User: The target is DNA topoisomerase (ATP-hydrolyzing) from Myxococcus.

Target sequence: MDQEFTPDDLRRMIRRRPGMYVGNRDEFGLSMFLEHLLVLGFNAGRLGRVRNISVDLLADGACRLSLDGSPWPLPPWTAPLASLESWLTVDAFVSKSVIVPDVLGIPSGIHCRDSEVCLGAINVLSSRFDVVAWSKGQTWRRRYREGGAEEDVLPLSTGDVSESGLCITATPDASLFESPGRFSWDGLHERVHALSAFHAGVSWTLRDEASGTEARFFREHGLADLCTELAGDSLIQEPWTFEGQVEDVRLQVALGWRYRLSPGLSSWVNLQRCRVGGPHHRGFLVGMRRAFVSRLRHLGRERDAQTFSDGALLEHLTGVLDLRIAPDVLGNPHKQVFAPPEVEAPVARLAEDWMTRALTGDPKLEATLFRFAGCEPAGGNGR

Starting binder: MSDDEENKEFLDELIRQYRHFLRVIKEQKEEHKDDPENQKILSSVKRRKLRYFKRLFNKFLEFIR

The predicted pose of the binder on its target:
Amino acid sequence: MDQEFTPDDLRRMIRRRPGMYVGNRDEFGLSMFLEHLLVLGFNAGRLGRVRNISVDLLADGACRLSLDGSPWPLPPWTAPLASLESWLTVDAFVSKSVIVPDVLGIPSGIHCRDSEVCLGAINVLSSRFDVVAWSKGQTWRRRYREGGAEEDVLPLSTGDVSESGLCITATPDASLFESPGRFSWDGLHERVHALSAFHAGVSWTLRDEASGTEARFFREHGLADLCTELAGDSLIQEPWTFEGQVEDVRLQVALGWRYRLSPGLSSWVNLQRCRVGGPHHRGFLVGMRRAFVSRLRHLGRERDAQTFSDGALLEHLTGVLDLRIAPDVLGNPHKQVFAPPEVEAPVARLAEDWMTRALTGDPKLEATLFRFAGCEPAGGNGR
Amino acid sequence: MSDDEENKEFLDELIRQYRHFLRVIKEQKEEHKDDPENQKILSSVKRRKLRYFKRLFNKFLEFIR
């Protein structure tokens, strides 16, 4: 009790148990190391501060995140890296000045809270952590080793660069990770393939320096573009899309209906795949069922309401379900990710309300979807 | 050092970090007791940090399981 807890204490704790901060010390741990940089770029884009994100896997084993803006304020007349240092190091969690949240600069949002600890922890777990930031003709550079700053401020050469930007280069400390520790290109590509869809209109460019491989993602319509890509060439029409919120539960959905059978609804919580579904997945299906059954009953089709088959209907659906909630519900990344049980009811209400409007607004598609669900028009065969 | 001794030492450090935070927030709330806007900010910070500590303790328990 009696000793003050210091930034050095926290840096030492992080280096003693890296797995508490990146899940493990293996390739998964390296993917989580990289994930924290990807989420930083994603949030900068979501906040409208960045339109172009680059991620480079360098030949020497480092990764580099490059942004044409900053998720944080970059004040031109103060030591701008001092403000950045509160987000780049663990000092903000220990310093008596850490109590002033506005200095931390990230607007409220589910994903910003997950970043509060992990970027400083990523810095501590790096043998090299180099930051270049620029704004309004001013450029700052700071180098860190094991989370401790090495003083070296160098100007950025001018050229055809954005008005502001941020570039972070990080090398995982080889002594803390299992050998051989290299970032996975396939892992990065697969992650950004999905991540780029969760906020529209941001360009992602990926490069692997060792192989020369590049990839680019741009989703003008967000989840709808991902849904169209997953559905292939057999969509009945453009995907149905929805965004809605009840209390602290925010839902975004894209549904692509197909004549041919298509696998399933992919469910996500706070940008993480829920491979086994969970409460929000169940809530969505419950709300969907309620909407369809209620429509059938309103149309006088009680027998069809009793024979309605969720399973048959879902065979014609390709879709993406993205739930955003407070970040304290995310578990160990090696384990199944689930939303908390209390989201099921709000998600069901959002889904029911939305689906009812979508069905009512498109009678031709509604009739087709009823047929997919095993419901025949009452007049068709006297049933 | 045995795994049990190392785990206990690490847990003690987690508790020290938690107690340090509680002390800092208490001192900050007293220092700004006549400032309602800062009291709102400090309460928000407290809630976020308590969620952070809950996650951290849960991760530790899973890690030593």

Every structure and binding outcome here comes from computation, not measurement.

Are the binder edits F10W and K49R together likely to hurt the interaction?

Advisor: No, they should help, making this variant the incumbent. In the binder's first helix, W10 keeps phenylalanine's packing against target M13, R16, R17 and M20 and adds a hydrogen bond to the M13 backbone. In the second, R49 still lies against target F93 and now bonds to its backbone. Either edit could account for the gain.

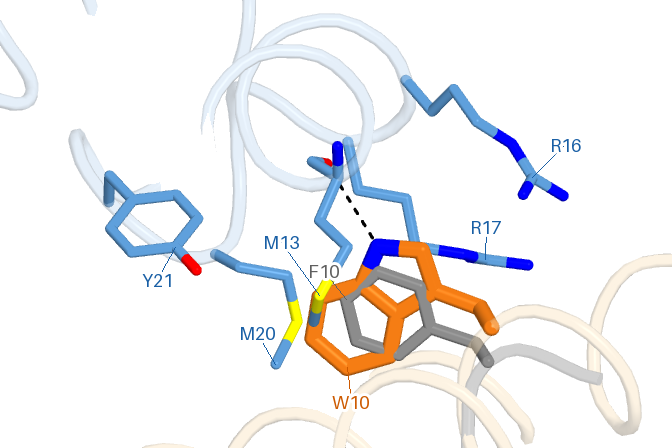
F10W beside target M13, R16, R17 and M20, with the old side chain gray, the new orange and the target blue. Each close-up shows one of several predicted models, with close polar atoms joined by dashes; the text follows the consensus of the predictions, so the two can differ.

User: Predict the outcome of R49Q on complex formation.

Advisor: It is predicted to be strongly disfavoured. Arginine touches and hydrogen-bonds to target F93, whereas glutamine yields no reliable pose. Since lysine also supports a complex, length and positive charge probably matter here.

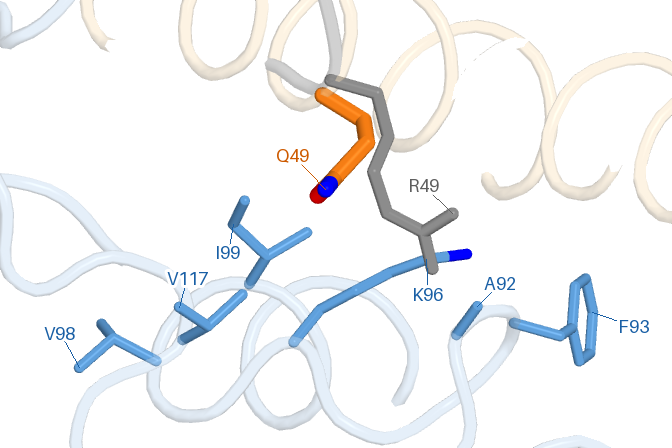
R49Q near target F93, K96 and V117.

User: What's the effect of E13Y on binding?

Advisor: Negative, sharply so in the prediction. Binder E13 rests against target M13, and with tyrosine the binder cannot be placed confidently. The rigid ring may be too bulky.

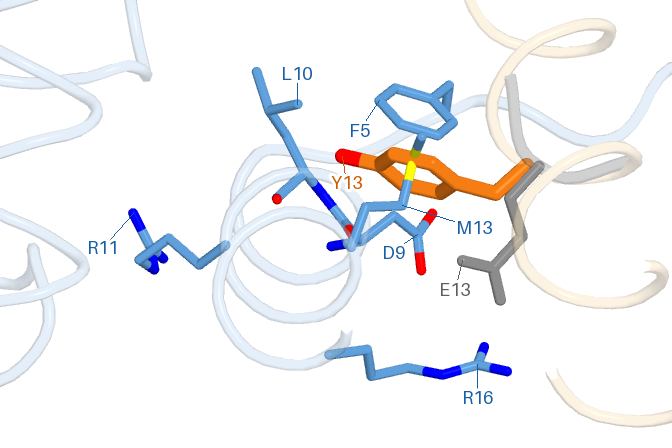
E13Y overlaid on the incumbent's pose, near target D9, M13 and R16.

User: Is F60W likely to hurt?

Advisor: Yes, it likely weakens binding. Both rings, late in the second helix, lean on target M20, and binder E9 gains packing against target R16. These contacts don't explain the decline.

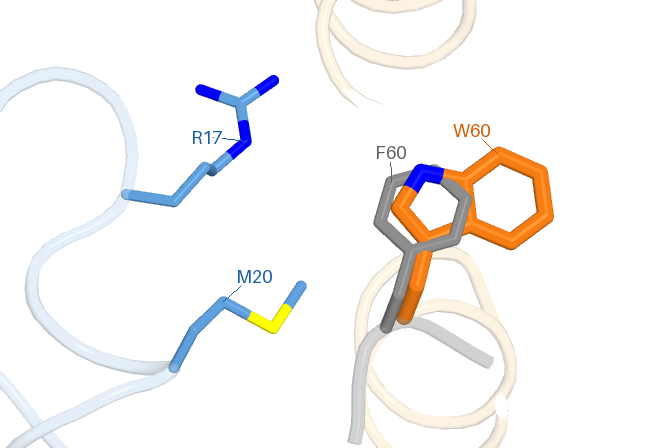
F60W beside target R17 and M20.

User: How does complex formation fare with E9R?

Advisor: The prediction turns heavily against it. Binder E9 forms a salt bridge with target R16. Reversing the charge presumably replaces attraction with repulsion, and no dependable pose emerges.

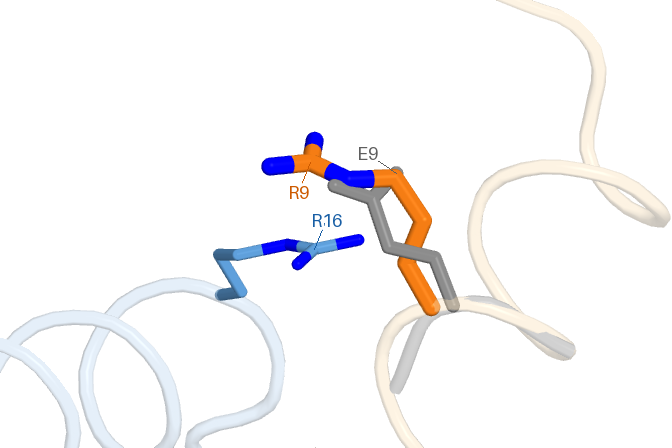
E9R superimposed on the incumbent's pose, by target R16.

User: And the effect of E6W, Q28V and L56V together?

Advisor: Strongly negative for predicted binding. In the incumbent, E6 grazes target R16 and R17, Q28 hydrogen-bonds to the target's K96 backbone, and L56 sits against target M20 and Y21. Valine can neither make that bond nor match leucine's reach, but the loss of a credible pose can't be pinned on one edit.

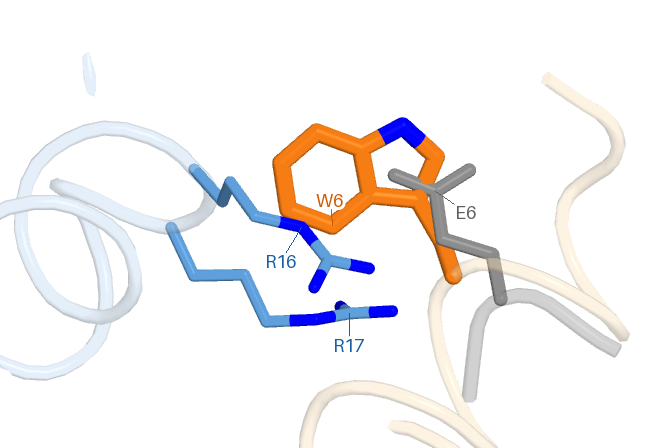
E6W laid onto the incumbent's pose, near target R16 and R17.

User: Would R16E harm the interaction?

Advisor: Yes, it probably would. Binder R16 pairs with target D9, hydrogen-bonds to the target's E4 backbone and packs against its F5. Glutamate retains only the packing, suggesting that this acidic stretch prefers a positive hydrogen-bond donor.

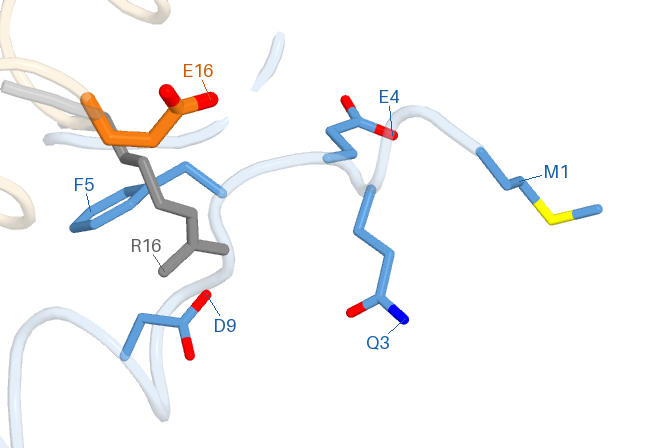
R16E among target E4, F5 and D9.

User: Predict complex formation with R16Y, I41V and K59L.

Advisor: It is expected to suffer badly, with no trustworthy pose. Tyrosine gives up the charge that pairs with target D9, valine shortens a side chain touching target I99 and V103, and leucine cannot make lysine's hydrogen bond to the target's M20 backbone. Their separate costs are unknown.

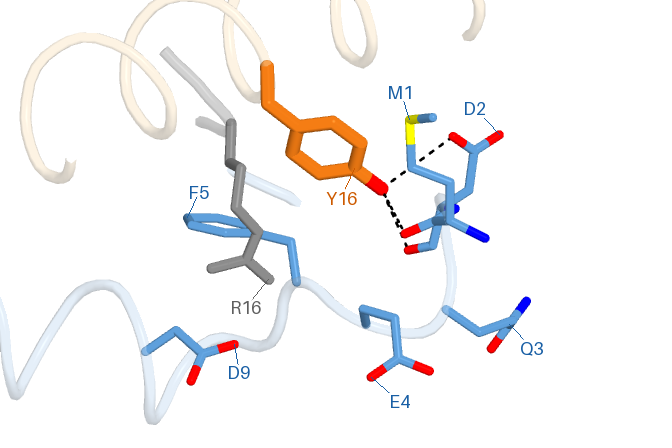
R16Y near target E4, F5 and D9.

User: What does E6D do?

Advisor: Positive, as modelled, and it joins the incumbent. Glutamate only brushes target R16 and R17, while aspartate forms salt bridges with both. The shorter side chain apparently positions the same charge better.

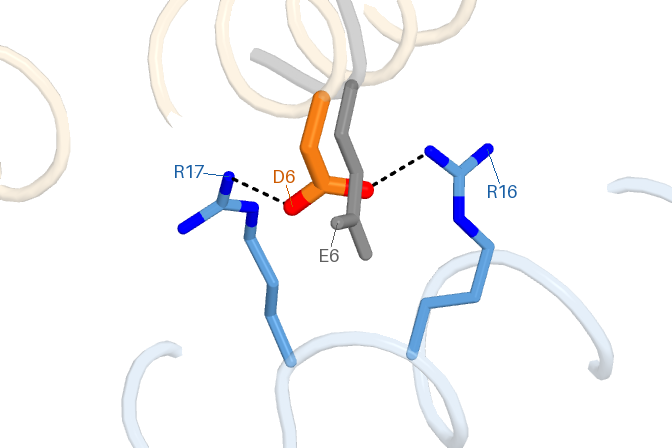
E6D facing target R16 and R17.

User: Is N7Y likely to be damaging?

Advisor: Yes, a severe loss is predicted. Binder N7 hydrogen-bonds to target R17, and tyrosine leaves the binding position uncertain. A compact polar group seems to fit where a large ring doesn't.

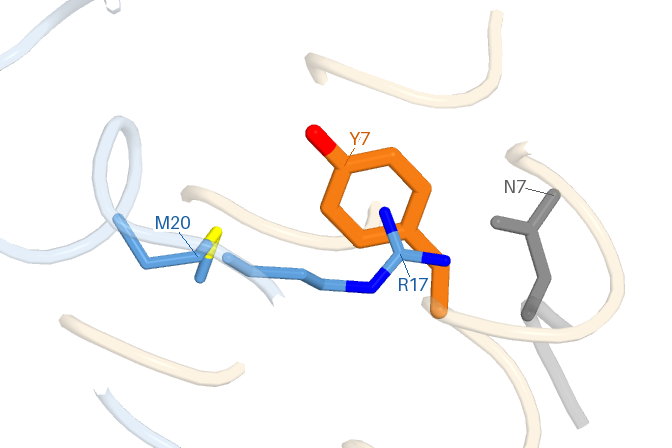
N7Y placed on the incumbent's pose, near target R17 and M20.

User: What do you expect of the complex with H20S?

Advisor: Its formation is predicted to be disfavoured. Binder H20 touches target F5 and V94 and hydrogen-bonds to the V94 backbone. Serine keeps only the F5 contact, probably being too short to span the gap.

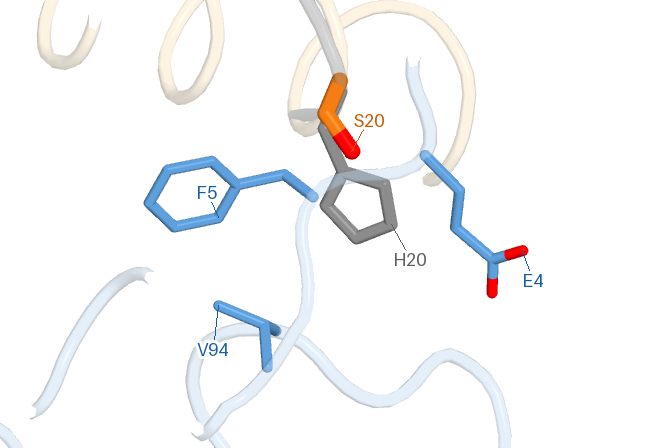
H20S with target E4, F5 and V94.

User: What's the effect of E9D with Q17T?

Advisor: Very negative in the model, which finds no convincing pose. Both edits shorten first-helix side chains: E9 reaches target R16, and Q17 lies against target F5. Lost reach is a plausible cause, at either position or both.

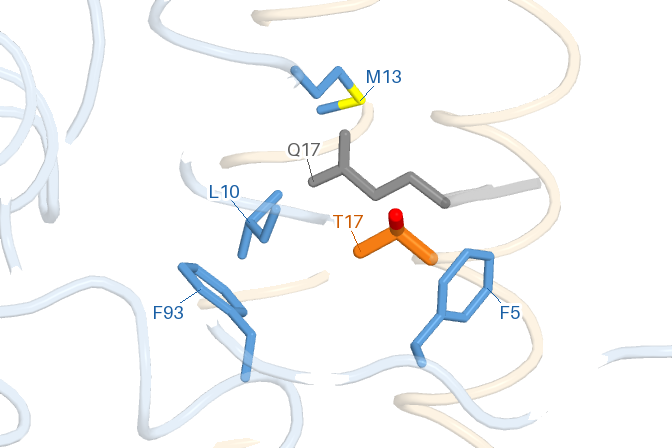
Q17T near target F5, L10 and F93.

User: Does E13L hurt the interaction?

Advisor: No, it should help, and the incumbent takes it on. Glutamate sits close to the like charge of target D9. Leucine packs against D9 and keeps the target M13 contact, although binder R16 loses its packing on target F5. Given tyrosine's result, the benefit plausibly comes from removing repulsion without adding much bulk.

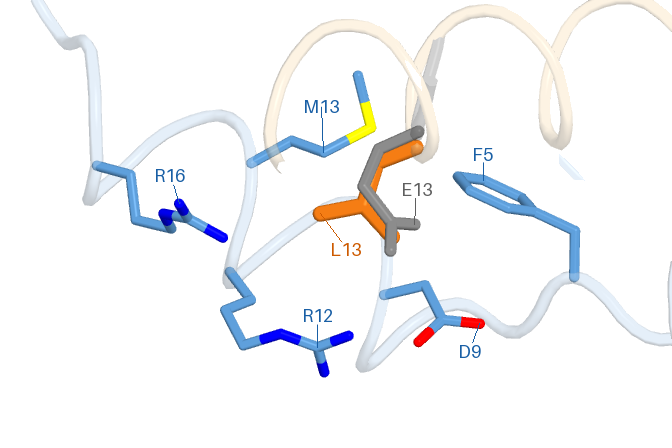
E13L beside target D9 and M13.

User: Predict the outcome of W10V with R48L.

Advisor: Complex formation is predicted to be much less favourable. Of tryptophan's contacts with target M13, R17, M20 and Y21, valine keeps only R17, and the backbone hydrogen bond goes. L48 forfeits arginine's salt bridge to target D102 and merely skims target H111 and E116. Binder E62 also loses its pairing with target K335. New contacts from binder L14 to target M20 and binder Y52 to target Y21 evidently don't compensate, and either edit could dominate.

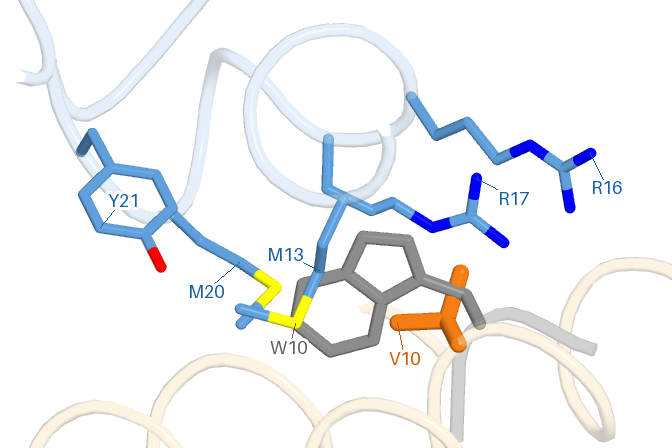
W10V among target M13, R17, M20 and Y21.

User: What's the effect of Q17H, K29M and K59M together?

Advisor: Positive, by prediction, so all three enter the incumbent. H17 extends glutamine's packing on target F5 to L10 and F93, and M59 adds target H334 to lysine's M20 contact. Position 29 has no lasting target contact before or after. Binder Y52 also gains packing and a hydrogen bond with target Y21. Broader packing may explain the gain, but no edit is isolated.

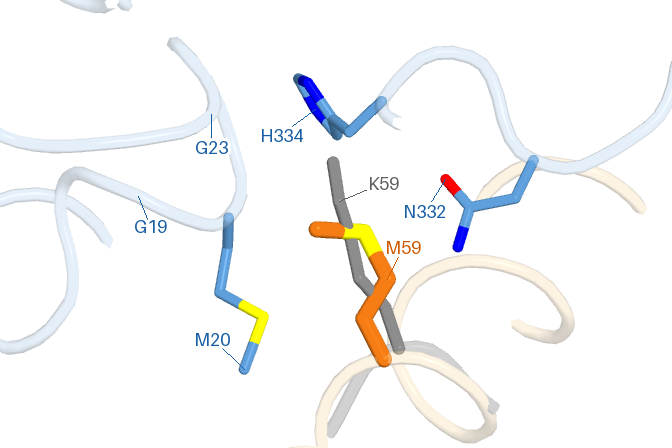
K59M near target M20 and H334.

User: Which design is best overall, and what does this target want?

Advisor: The best carries E6D, F10W, E13L, Q17H, K29M, K49R and K59M. It is predicted to bind far better than the starting binder, with a confidently modelled interface.

Final binder: MSDDEDNKEWLDLLIRHYRHFLRVIKEQMEEHKDDPENQKILSSVKRRRLRYFKRLFNMFLEFIR

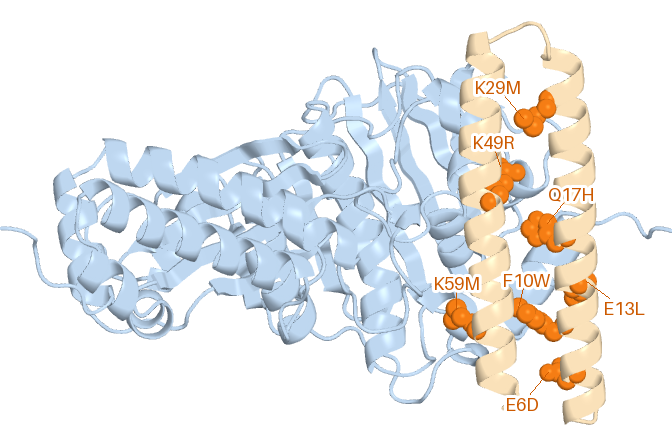
The final complex, with the target pale blue, the binder pale orange and changed side chains as orange spheres.

On the binder's first helix, the predictions favour acidic D6 and E9 and small, polar N7 facing target R16 and R17. Binder W10 and L13 cover target M13, binder R16 pairs with target D9, and binder H17 and H20 meet target F5, with H20 also reaching the V94 backbone.

On the second helix, they favour a long positive side chain at 49, where arginine meets target F93 and E116, with binder R48 near target D102 and E116. Binder Y52, L56, M59 and F60 cover the target's M20 and Y21 patch. Support for positions 10, 17, 48, 56 and 59 comes only from combined edits and modelled contacts.

The predictions argue against reversing the charge at binder positions 9 or 16, tyrosine at 7 or 13, tryptophan at 60, serine at 20 and glutamine at 49.